The starting design is a 67-residue minibinder with three helices, the first two of which lie against its target, a flavodoxin domain-containing protein from Bacillota.

Target sequence: MSRVIIYKSKTGHTERYARMLSKELNIPCYSYNDAKVSENDEIIFLSYIYAYKIMGLSKILKRYKVKVIIAVGALAYSKDYLNTLKDANNIKLPFFYLRGGIDYSKLNFFFRKFLPVIGKGIAKDDKELLNLFKNGGDFVTKDNLNEVLNYLK

Starting binder sequence: METPEEREERRELVEDAKELASLVKALFRIQKSAGIRRVAEEAKADFREEKEKTGYEEFDELIRMLD

Folding the sequences together gives this model.
Amino acid sequence: MSRVIIYKSKTGHTERYARMLSKELNIPCYSYNDAKVSENDEIIFLSYIYAYKIMGLSKILKRYKVKVIIAVGALAYSKDYLNTLKDANNIKLPFFYLRGGIDYSKLNFFFRKFLPVIGKGIAKDDKELLNLFKNGGDFVTKDNLNEVLNYLK
Amino acid sequence: METPEEREERRELVEDAKELASLVKALFRIQKSAGIRRVAEEAKADFREEKEKTGYEEFDELIRMLD
């Protein structure tokens, strides 16, 4: 029996967390598209959030023994947000949220143009949320892994 | 006649726009708010402008996706 990390990353934040976790646990990690793992391996799955969906989740649950699901998103953690994610993805496994960010240099033309507009549409008077969607941010840090590492060690 | 390079540029532009349209549609499905509806209307206006600039009919489908 071996544990492996599979990650699905779009703009790099999820990959950074996966590599940190791999180093801390001393286990291999693979990109979702290049994963060469056994069906009998125990999977720690990390993926990014797109409109409340954890990308690639349904496919990986059907194919492998997933033990832990870790979602990476730009929004600050809240209990309500975590519960919304659980419901939207029908989560029935141990579930953690890690704050990633928004890197405008990695976004396509339409996203760069429209994220500020989306921020206005969802933020109301939340200045931090408006600023995040206008200017981006990077919240990846090893300390965010503490809870996940306590669970997995 | 559309060159291979122009065809690839068209495909990339349309796929990038479709990614935005999909996000907005998913947000509206979950959060049926006036704020998200306004985002959808602004995205449709931008797709109409892109259709006028490029002539790419794919933008008509993206506009309908947000209706």

All structures and outcomes described here are computed predictions, plausible but untested by experiment.

The binder gathers around the target's helical residues F110, F111 and F114, with its own L20 touching each. Helix 1 also runs along the target loop from Y50 to Y52 and forms a salt bridge from E19 to target K10. Helix 2 follows the target from K113 to I122.

Trial 1 makes the substitution D16N in helix 1, where the aspartate rests against target N108 and F110. Predicted binding is essentially unchanged, and the starting design remains the running best. The asparagine keeps only N108, suggesting that neither the charge nor the F110 contact matters much here.

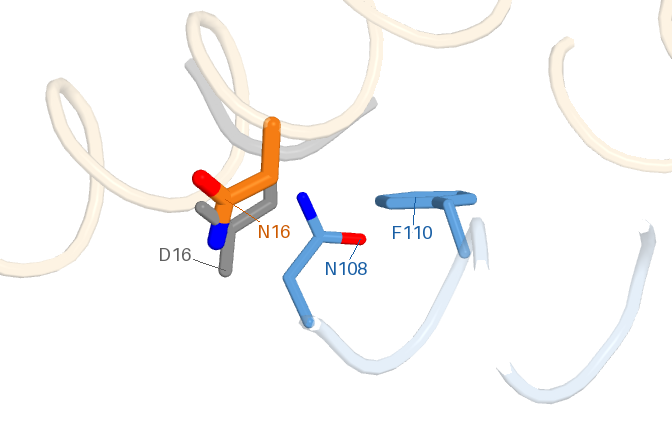
D16N beside target N108 and F110, with the old side chain gray, the new one orange and target residues blue. Here and below, any dashes link polar atoms that lie close in one sampled model; the text counts only contacts that most of the models share.

Trial 2 introduces I36F in helix 2, at a residue that meets target I122. The variant is predicted to bind worse. The phenylalanine loses I122 and only grazes target G121, so the ring probably fits poorly where the branched chain sat.

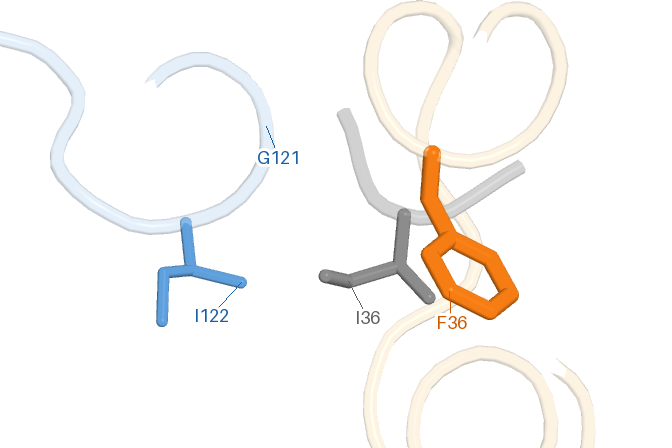
I36F with target G121 and I122.

In trial 3, V39I enlarges a helix 2 valine lying against target V117 and I118. It comes out behind in the prediction. Isoleucine touches the same residues, leaving the loss unexplained by the contacts.

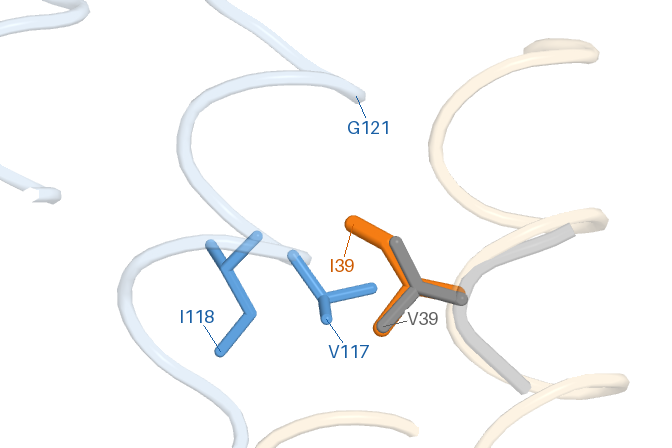
V39I with target V117, I118 and G121.

Trial 4 tests A43Y in helix 2, where the alanine faces target F114. The predicted loss is large. The binder can no longer be placed reliably, perhaps because a tyrosine ring cannot enter a space suited to a methyl group.

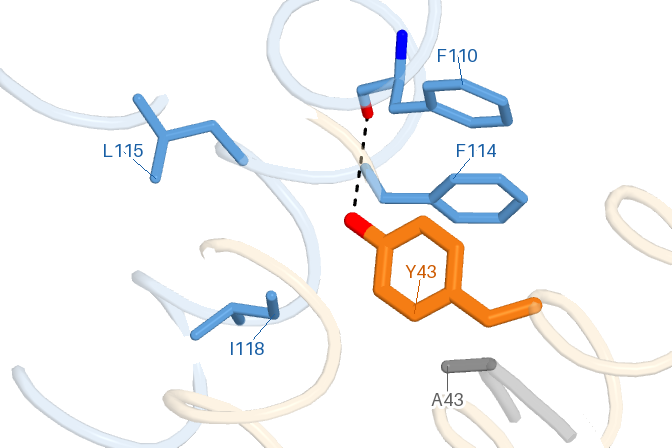
A43Y among target F110, F114, L115 and I118.

Trial 5 pairs L27W, at a helix 1 leucine touching target A51 and Y52, with A43G, opposite target F114. Together they are predicted to impair binding severely. The tryptophan reaches target Y52, I118 and I122, while the glycine almost loses F114. Crowding at one site or lost packing and helix stability at the other could be responsible.

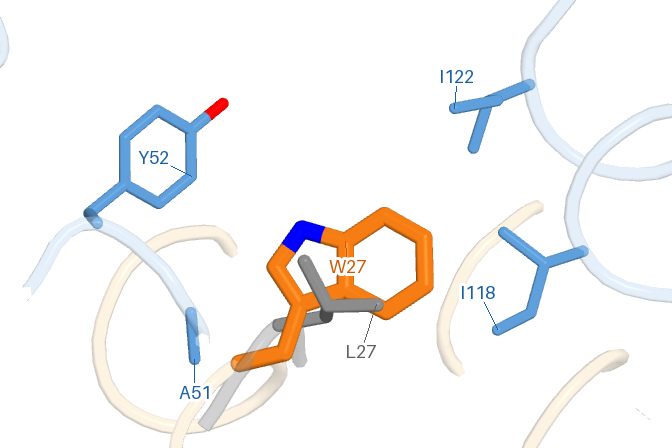
L27W with target A51, Y52, I118 and I122.

Trial 6 combines S22I and I30Q in helix 1, where the serine brushes target Y50 and the isoleucine lies against target Y52. The pair is predicted to improve binding and becomes the running best. Binder I22 now settles onto Y50, and Q30 retains Y52. Nearby, binder A26 gains target A51 and Y52, while binder L27 trades A51 for target I118. Better coverage of the tyrosine loop may explain the gain, though neither substitution can be credited alone.

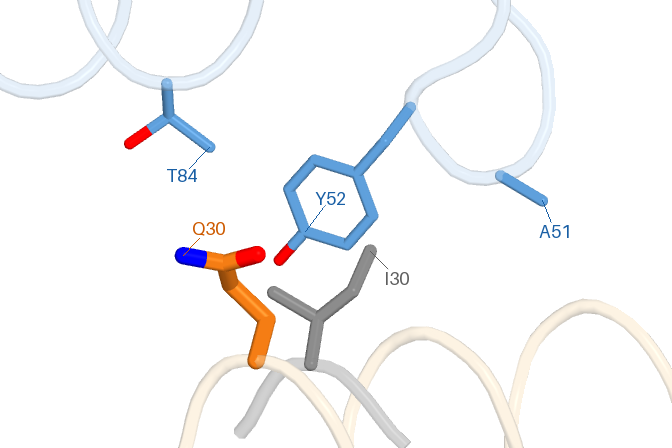
I30Q with target A51, Y52 and T84.

Trial 7 makes A17I, E19W and L27V in helix 1. The alanine touches target F110, and the leucine target Y52 and I118. Besides bridging to target K10, the glutamate contacts F111 and hydrogen-bonds to N108 and the Y50 backbone. The combination is predicted to bind worse. In a shifted pose, the isoleucine keeps F110, the tryptophan lies on target Y50, A51, K53 and M55, and the valine meets target G121 and I122. Losing the glutamate's polar anchoring is one plausible cause.

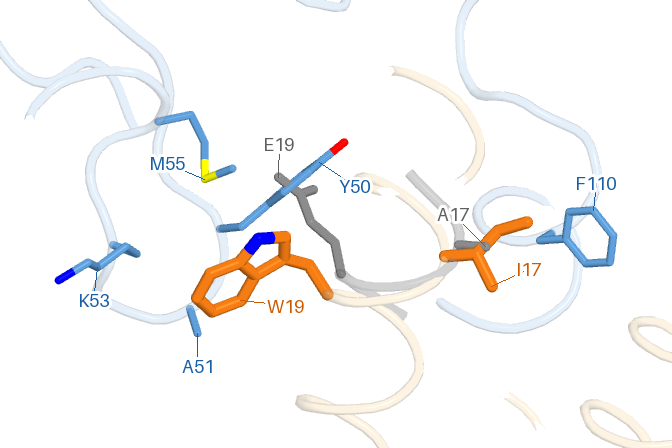
E19W and A17I with target Y50, A51, K53, M55 and F110, the old binder overlaid on the new pose.

In trial 8, E42A trims a helix 2 glutamate that only skims target F114 and V117. The prediction comes out about level, so the substitution is not kept. Alanine makes the same faint contacts, as might be expected of a peripheral position.

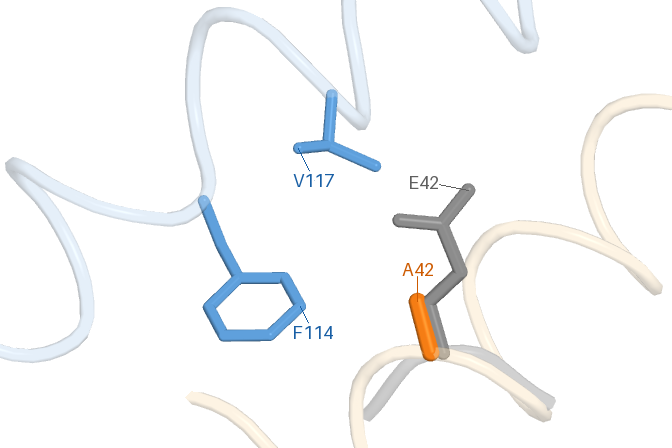
E42A beside target F114 and V117.

Trial 9 applies Q30L to the glutamine resting on target Y52. The result is a predicted loss. Leucine still touches Y52, but binder A26 loses that tyrosine and binder L27 loses target I118. The polar glutamine may seat this end of helix 1 better than a hydrophobic side chain does.

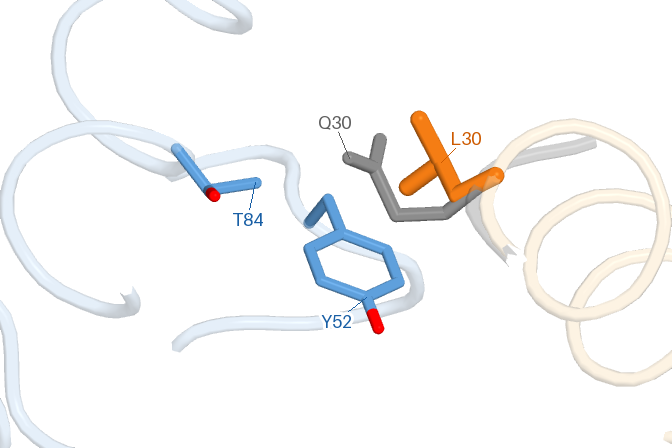
Q30L with target Y52 and T84.

Trial 10 joins E19I, at the glutamate bridging to target K10, with E50F, at a helix 2 glutamate touching target F110. This variant falls far behind in the prediction. The binder shifts, placing the isoleucine on target Y50, A51 and F111 and the phenylalanine on target F109 and F110. Binder D16 takes over the salt bridge, but that may not replace E19's hydrogen bonds; the share due to E50F is unknown.

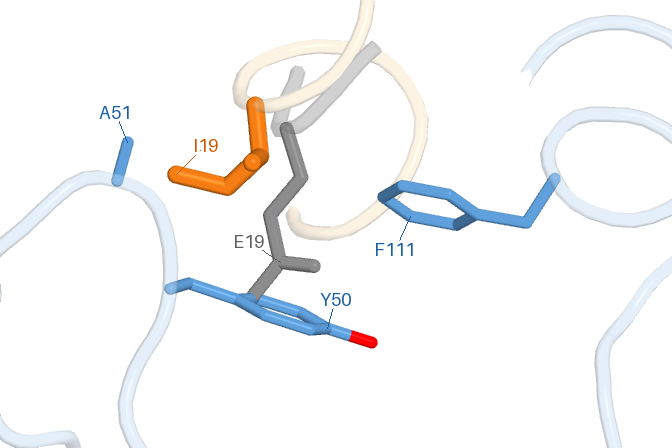
E19I with target Y50, A51 and F111, the old binder overlaid on the new pose.

Trial 11 makes L20R at the leucine nestled among target F110, F111 and F114. Binding is predicted to be much worse. No dependable bound arrangement emerges, most likely because burying a charge in this hydrophobic cluster is costly.

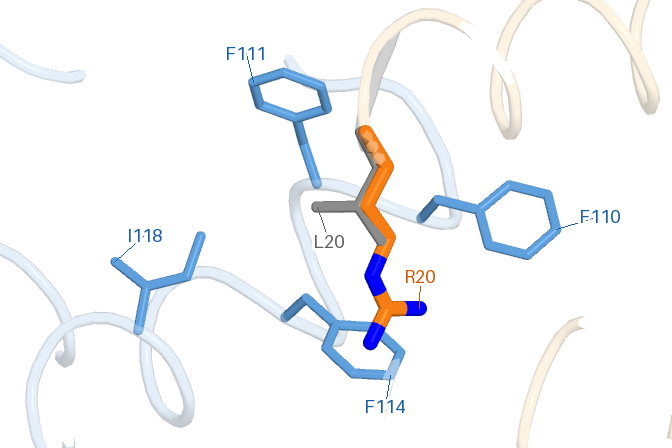
L20R with target F110, F111, F114 and I118, the variant overlaid on the earlier design's pose.

Trial 12 brings together E19R, L20I and A43L, altering the partner of target K10, the leucine in the phenylalanine cluster and the alanine facing target F114. The set is predicted to impair binding. The pose moves: arginine touches target Y50 and F111 without the former polar bonds, isoleucine adds target L115 and I118, and leucine adds target F110. Reversing the charge near K10 or crowding position 43 may outweigh the added packing.

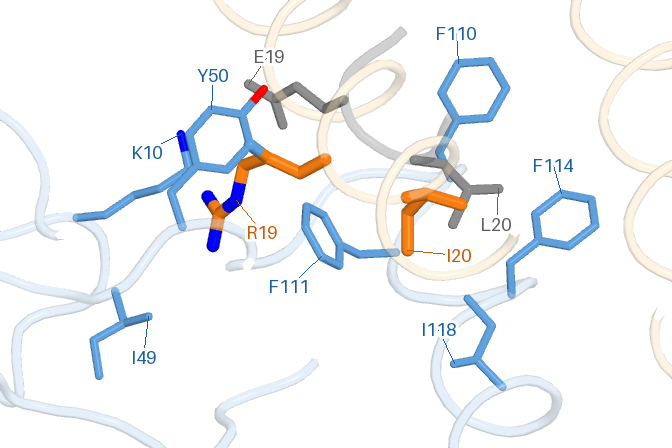
E19R and L20I with target K10, Y50, F110, F111, F114 and I118.

Trial 13 tests L23I, L27W and Q30V. Beforehand, L23 touches target A51 and F111, L27 target Y52 and I118, and Q30 target Y52. A large predicted loss follows. Isoleucine adds target Y50, valine keeps Y52, and tryptophan extends to target A51, I122 and F133. As in trial 5, the tryptophan may be too bulky despite its reach, although removing the glutamine could also contribute.

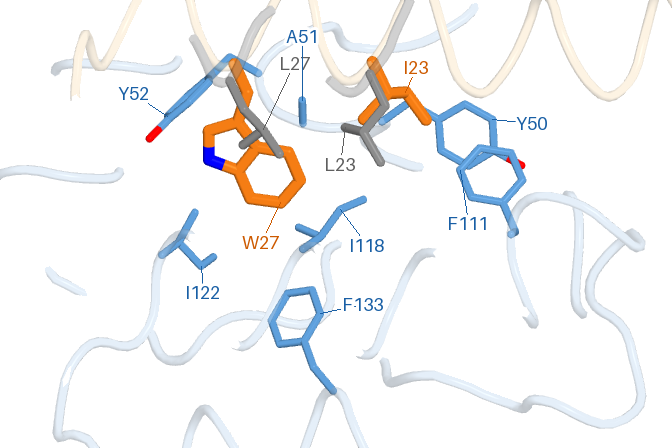
L23I and L27W with target Y50, A51, Y52, F111, I118, I122 and F133.

In trial 14, D46E lengthens a helix 2 aspartate that touches target F114 and forms a salt bridge with target K113. It comes out ahead in the prediction and is carried forward. Glutamate preserves these interactions and also reaches target F110, so its extra methylene probably improves packing without sacrificing the charge pair.

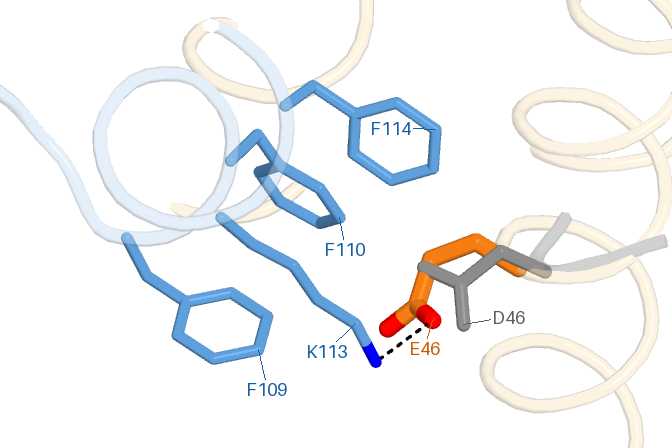
D46E with target F109, F110, K113 and F114.

Trial 15 combines L13I, L27I and E46F. Binder L13 in helix 1 contacts target F110, L27 contacts target Y52 and I118, and E46 holds the bridge to target K113. The variant is predicted to bind better and becomes the running best. Binder I13 keeps F110, while I27 makes only glancing contacts. The phenylalanine gives up the salt bridge but lies against target F109, F110, K113 and F114, and binder V24 gains F114. Aromatic packing plausibly repays the lost charge pair, though its effect is not isolated.

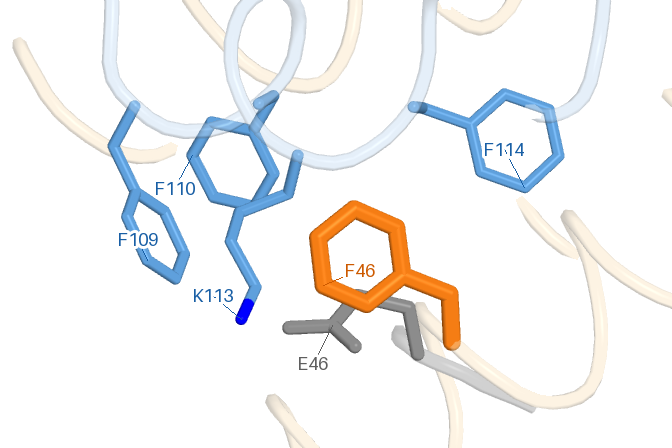
E46F with target F109, F110, K113 and F114.

Trial 16 pairs I13S, beside target F110, with L20F, amid target F110, F111 and F114. The prediction puts it far behind. Serine nearly loses F110, and although phenylalanine keeps the leucine's partners, binder V24 and V39 lose F114 and binder I22 loses target Y50. The larger ring may wedge the surfaces apart, with the serine possibly adding to the cost.

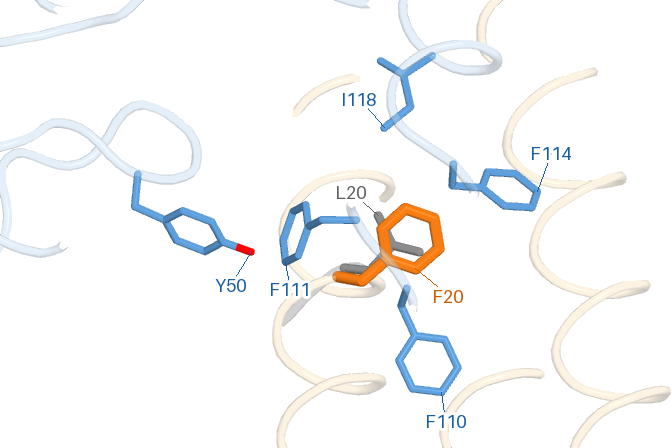
L20F with target Y50, F110, F111, F114 and I118.

In trial 17, F46Y adds a hydroxyl to the ring lying against target F109, F110, K113 and F114. This is predicted to impair binding. Tyrosine has the same neighbours, but binder V24 and V39 lose F114, and binder E19 no longer rests against target Y50. Accommodating the hydroxyl may disturb the wider fit.

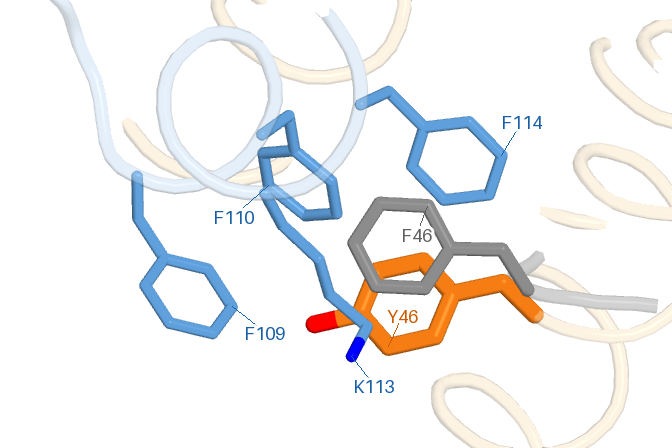
F46Y with target F109, F110, K113 and F114.

Trial 18 makes A17L, F46N and F59V, one in each helix. All the old residues touch target F110, and F46 also meets target F109, K113 and F114. The variant is predicted to bind far worse. Leucine keeps F110, asparagine retains only F114, valine has no stable contact, and binder L20 loses F110. Reduced cover over the target's aromatic patch is a likely cause, but the substitutions cannot be separated.

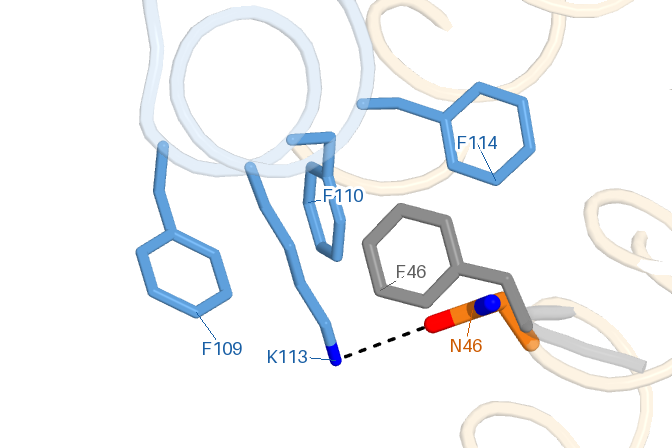
F46N with target F109, F110, K113 and F114.

The best design overall comes from trial 15 and carries L13I, S22I, L27I, I30Q and D46F relative to the start. It is predicted to bind far better than the starting design, with a confidently modelled interface.

Final binder sequence: METPEEREERREIVEDAKELAILVKAIFRQQKSAGIRRVAEEAKAFFREEKEKTGYEEFDELIRMLD

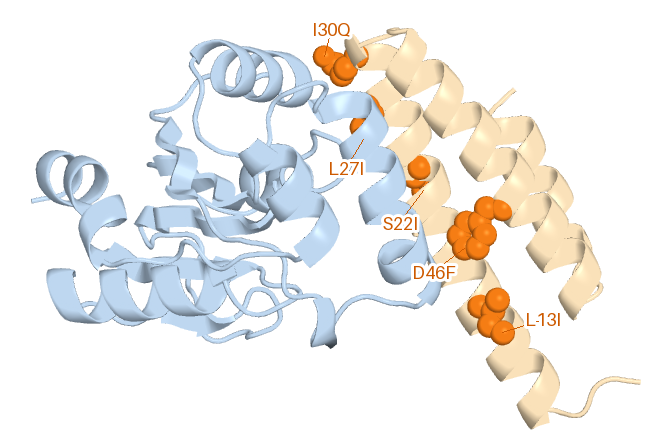
The final complex, with the target pale blue, the binder pale orange and side chains that differ from the start as orange spheres.

Against this target, the predictions favor close hydrophobic cover of its F109, F110, F111 and F114. The binder supplies a central leucine at 20, a small alanine at 43 and a phenylalanine at 46, supported by I13, A17, F47 and F59. Its V39 and I36 suit the target's aliphatic stretch from V117 to I122. On the loop side, the predictions favor glutamate at 19 for target K10 and the Y50 backbone, with isoleucine at 22 and glutamine at 30 against the target's tyrosines.

They disfavor arginine at 20, added bulk at 36, 39 or 43, leucine at 30 and a ring hydroxyl at 46. On the weaker evidence of combined substitutions, they also argue against replacing E19 or placing a large aromatic at 20 or 27, even when the new side chain touches more of the target.